# Fitting a helical minibinder to a DUF3224 protein

The site on this bacterial DUF3224 domain-containing protein posed a problem of mixed chemistry. Its strands and loops presented nonpolar side chains among charged and hydrogen-bonding groups, and covering such a surface means displacing water from both.

Target sequence: MGKSEATGTFEVRLTPAESGDGPIGTLSIDKTFQGDLQGTSVGQMLAFRTPVEGSAGYVAMERVTGTLAGRHGSFTLQHNGLMDRGAPSLAVVVVPDSGTDGLSGLTGTMEIIVSPGRHDYCFHYGLPA

Starting binder, 67 residues: RREEERRAREALRALREHRRLVEELARERGWSARRVKEMLDQGIALVMEEGTDIDALKEALEYVARQ

A model of the two together, with the target as the first chain:
Amino acid sequence: MGKSEATGTFEVRLTPAESGDGPIGTLSIDKTFQGDLQGTSVGQMLAFRTPVEGSAGYVAMERVTGTLAGRHGSFTLQHNGLMDRGAPSLAVVVVPDSGTDGLSGLTGTMEIIVSPGRHDYCFHYGLPA
Amino acid sequence: RREEERRAREALRALREHRRLVEELARERGWSARRVKEMLDQGIALVMEEGTDIDALKEALEYVARQ
């Protein structure tokens, strides 16, 4: 099992969807990944804002199709995010056994790296040899 | 640790400005309370998903407003 890092940038579009009368928001996710991971994703998010400014949470699933380390396939990322009065915490992990084709057996976690004018990711992943 | 506190303050500042813009557009466009909630959900989700960038938040909001 090898361990590697992929870095790059991404663009994201979050589009609110009708969520009924309840307090939990539903959004669609569309991303494009550039750099070491190249591809696109589609997904869905549930989000909840509290009355306290900057305190909120979200969960999401997104299906990525693309190329990583010369291997083409798809995989699913699961998000668990919280913000505590502006302080973010986010876990983004590969759903076990969600990888297909050249990405079968993919594991990993993804970090969001904040840079001026850029939306960067660092993907710590493993692939079977 | 101090960098985390700075990032939190920046996120709060961005979210306050974003809320102000949403409320302004809501009055201009006659958005329902549900639409306002949807836009506020989008803003916080973008900050959490890709970090604090008030210009990106404004762009995302204006894109949806043109719909």

All structures and outcomes here were computed, and none was tested by experiment.

Initially, the binder's second helix lay against the target's strands, its first helix met target loops, and its third touched target R13. Every mutation below was made in the binder, on the best design so far, and was judged against that design.

## 1. D53A

In the model, D53A left binding essentially unaffected. This loop aspartate had only grazed target H119, and alanine made no lasting contact, suggesting that the carboxylate contributed little.

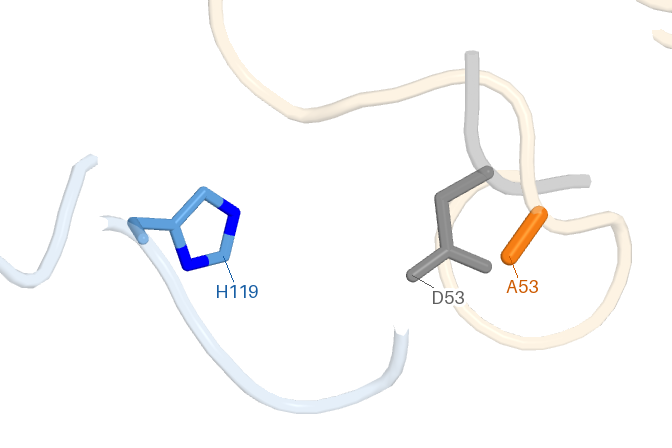
D53A beside target H119, with the old side chain gray, the new one orange and target residues blue. Dashes in these pictures mark polar contacts in a single prediction; the text follows the consensus of the predictions, so the two can differ.

## 2. A45D

The prediction for A45D was that binding fell sharply. The alanine, in the second helix, had rested against target M45; with aspartate, the binder could not be placed reliably. Burying a charge against methionine was a plausible cause.

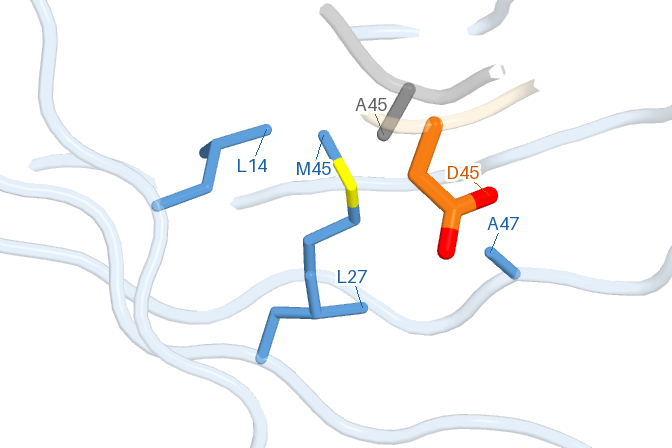
A45D with target L14, L27, M45 and A47.

## 3. E50L

Introducing E50L left the predicted grip about the same. The loop glutamate had touched target F10, V12 and H119, hydrogen bonding to the histidine through both side chain and backbone. Leucine retained contact with target V12 and H119 without those bonds, which therefore seemed dispensable.

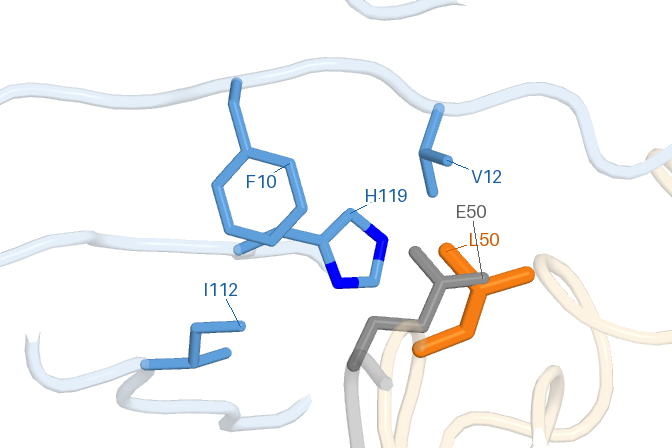
E50L with target F10, V12, I112 and H119.

## 4. Y63F

Y63F was modelled as a probably neutral change. Either ring, projecting from the third helix, lay against target R13, so the hydroxyl appeared to add little.

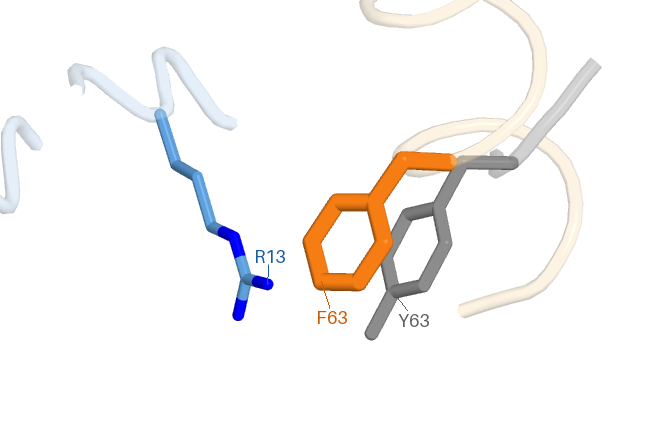
Y63F beside target R13.

## 5. D41Q

The D41Q variant was predicted to bind far more weakly than the best design so far. This second-helix aspartate had formed a salt bridge with target R49, and glutamine yielded no trustworthy bound arrangement. A longer, neutral amide apparently could not substitute in that ion pair.

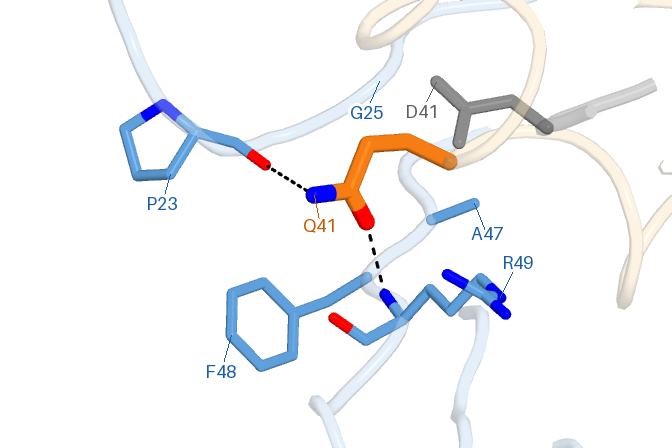
D41Q with target P23, G25, A47, F48 and R49.

## 6. A45N

With A45N, computed affinity was greatly diminished. Alanine's contact with target M45 again gave way to an uncertain placement of the binder. Since asparagine is neutral, size or polarity explained both this result and that of aspartate better than charge alone.

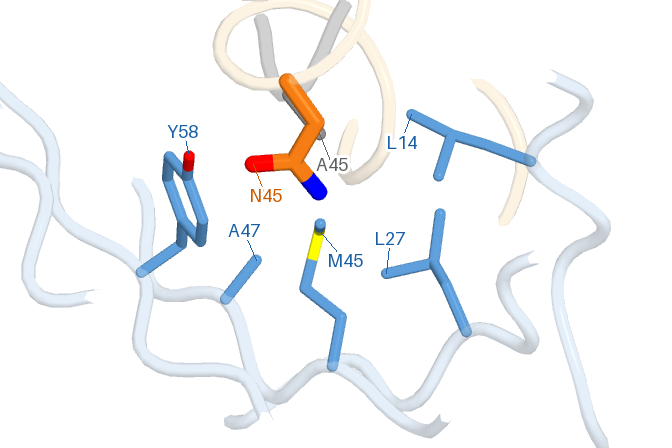
A45N with target L14, L27, M45, A47 and Y58.

## 7. A56L

According to the model, A56L made little difference to binding. On the third helix, leucine settled against target H119, which alanine had scarcely reached, but the added contact brought no evident benefit.

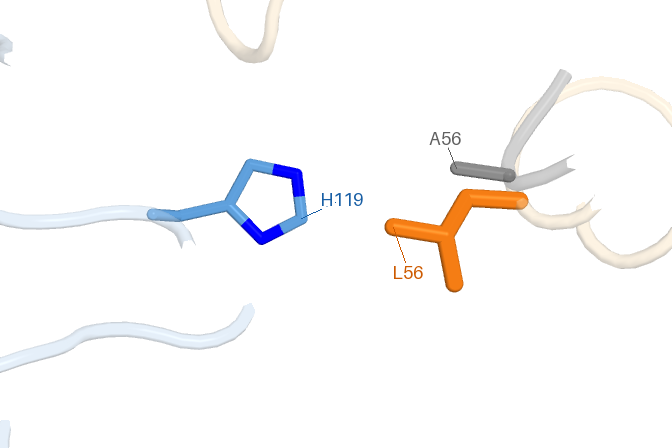
A56L beside target H119.

## 8. E50H

For E50H, predicted binding was flat. Histidine preserved the loop's contacts with target F10, V12 and H119, including a side-chain hydrogen bond to the last. The backbone bond disappeared, as did those from binder E49 to target Y58 and H79, suggesting some tolerance in this polar network.

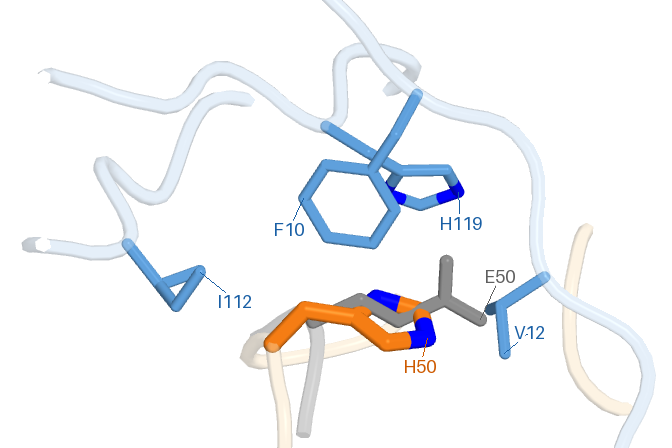
E50H with target F10, V12, I112 and H119.

## 9. E49R

Introducing E49R loosened the modelled grip. At the end of the second helix, glutamate had formed a salt bridge with target K31 and hydrogen bonds to target Y58 and H79, despite lying near target E62. Arginine paired with that acidic residue and touched target M45 and Y58, but brought positive charge close to the lysine. Repulsion and lost hydrogen bonds probably outweighed the new pairing.

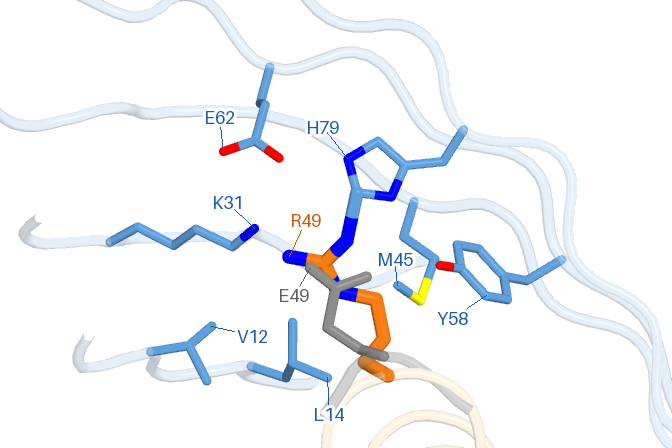
E49R with target K31, M45, Y58, E62 and H79.

## 10. A45Y

A45Y was modelled as a probably worse binder. Tyrosine reached beyond alanine's partner, target M45, to target V12, L14, I29 and Y58. However, binder A8 and A11 lost contact with target G86, and binder Q42 with target P16. The ring may have wedged the partners apart, consistent with a position suited to a small side chain.

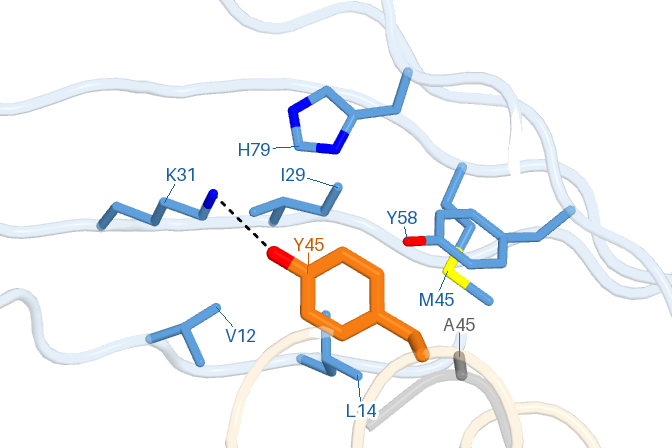
A45Y with target V12, L14, I29, M45 and Y58.

## 11. M48F

The M48F variant was predicted to bind more strongly and became the best design so far. Like methionine at this second-helix position, phenylalanine touched target Y58, G81, L82 and M83, but it exchanged target A56 and G57 for L90. Binder E49 also gained contact with target L14. A broad, rigid ring plausibly filled this largely nonpolar patch better than a flexible chain.

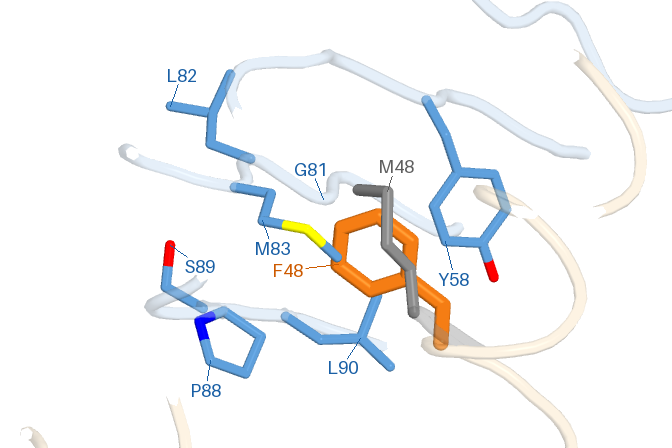
M48F with target Y58, G81, L82, M83 and L90.

## 12. E49Q

With E49Q, the computed affinity of the M48F design was retained. Glutamine replaced the salt bridge to target K31 with a hydrogen bond, kept the bond to target Y58 and lost that to H79, while adding contact with target V12 and I29. The charge seemed replaceable, but the mutation was not adopted at this step.

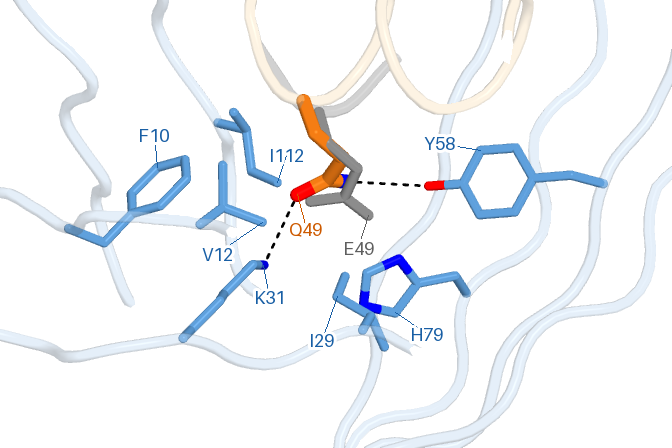
E49Q with target V12, I29, K31, Y58 and H79.

## 13. E49S

In the model, E49S greatly decreased binding. Serine still touched target L14, and its backbone bonded to target H119, but glutamate's links to target K31, Y58 and H79 vanished. Binder K37 and Q42 also lost hydrogen bonds to the target backbone. Serine was probably too short to reach the polar partners.

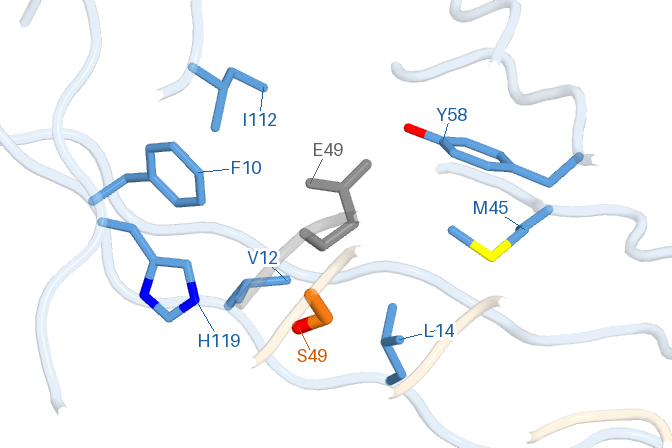
E49S with target L14, M45, Y58 and H119.

## 14. E50G

For E50G, predicted binding was up, and the mutation was carried forward with M48F. Glycine gave up glutamate's contact with target V12 and hydrogen bonds to target H119, merely brushing that histidine and its neighbours. Elsewhere, binder E38, I44 and F48 gained contact with target P16, M83 and A56, respectively, although other contacts lapsed, including binder K37's hydrogen bond to target P23. A smaller, more flexible loop residue may have let the second helix seat better.

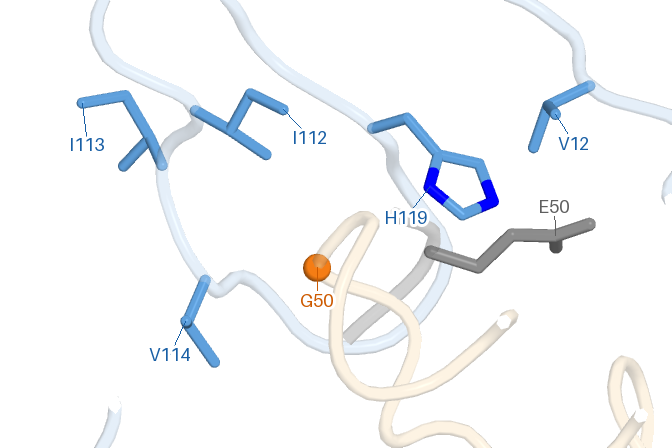
E50G with target V12, I112, I113, V114 and H119.

## 15. L12T

Adding L12T weakened the predicted grip. From the first helix, leucine had leaned against target E53, R85 and G86. Threonine kept the first contact and hydrogen bonded to the backbone of target R85, which apparently did not repay the loss of leucine's larger nonpolar surface.

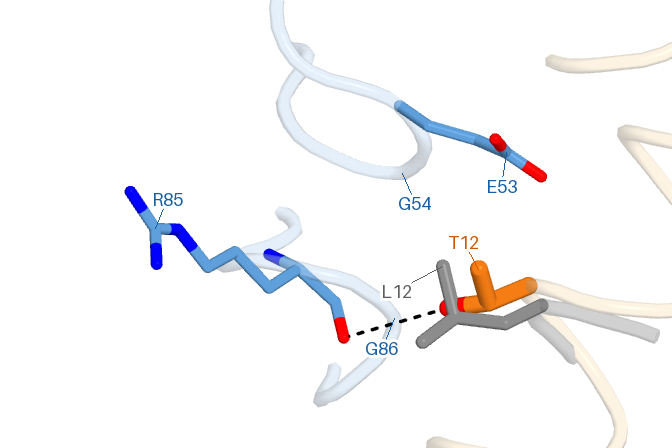
L12T with target E53, G54, R85 and G86.

## 16. E49Q

On the M48F/E50G design, E49Q was modelled as a probably better binder, and it was kept. Here glutamate had made a salt bridge to target K31 and a backbone hydrogen bond to target H119. Glutamine preserved the backbone bond, hydrogen bonded to target K31 and Y58, and touched target F10; binder K37 also regained its bond to target P23. The mutation had been neutral in step 12, so the adjacent glycine may have helped the amide find a better fit.

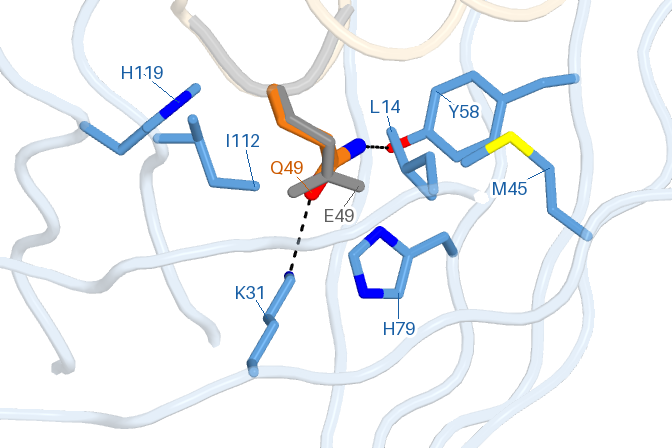
E49Q with target K31, Y58, H79 and H119.

## 17. R7Y

The R7Y variant was predicted to bind about as well as the best design so far. On the first helix, tyrosine kept arginine's contact with target V114 and added target P88, but this extra contact earned no clear gain.

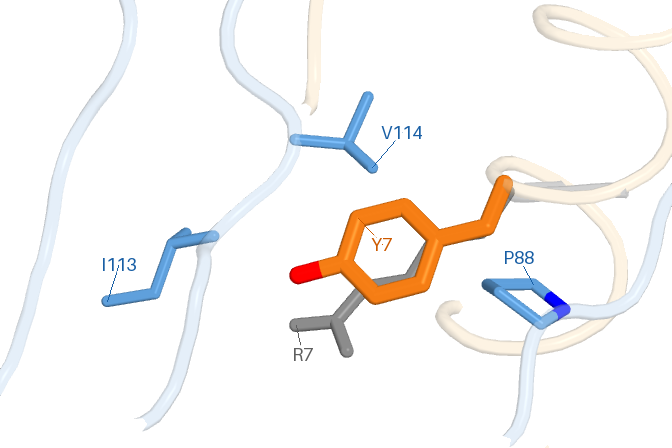
R7Y with target P88, I113 and V114.

## 18. L15Y

With L15Y, expected affinity diminished. The first-helix leucine had only skimmed target E53, G54 and M83, whereas tyrosine pressed against that glutamate. These contacts did not explain the decline.

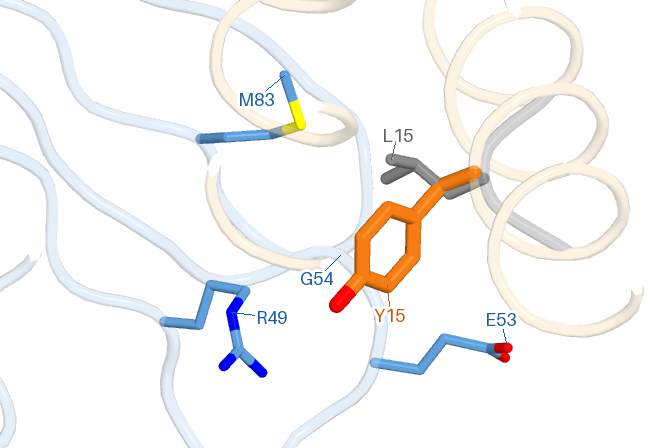
L15Y with target R49, E53, G54 and M83.

## What the target wants from a binder

The best design overall carried M48F/E49Q/E50G. It was predicted to be a far better binder than the starting design, with a confidently modelled interface.

Final sequence: RREEERRAREALRALREHRRLVEELARERGWSARRVKEMLDQGIALVFQGGTDIDALKEALEYVARQ

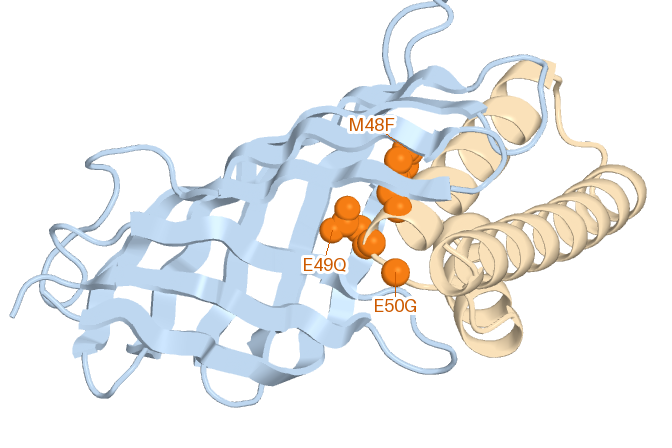
The final complex, with the target pale blue, the binder pale orange and side chains differing from the start as orange spheres.

The predictions favored an interface carried by the binder's second helix: aspartate at 41 opposite target R49, a small alanine at 45 against target M45, and phenylalanine at 48 among target Y58, M83 and L90. Binder position 49 called for a polar side chain long enough to reach target K31 and Y58, preferably glutamine when glycine followed at 50. On the first helix, leucine was favored at 12, against the target's loops.

The binder changes to avoid, by the same predictions, were glutamine at 41, polar or bulky residues at 45, arginine or serine at 49, threonine at 12 and tyrosine at 15. The substitutions tried at 7, 53, 56 and 63 mattered little, even when they added contact.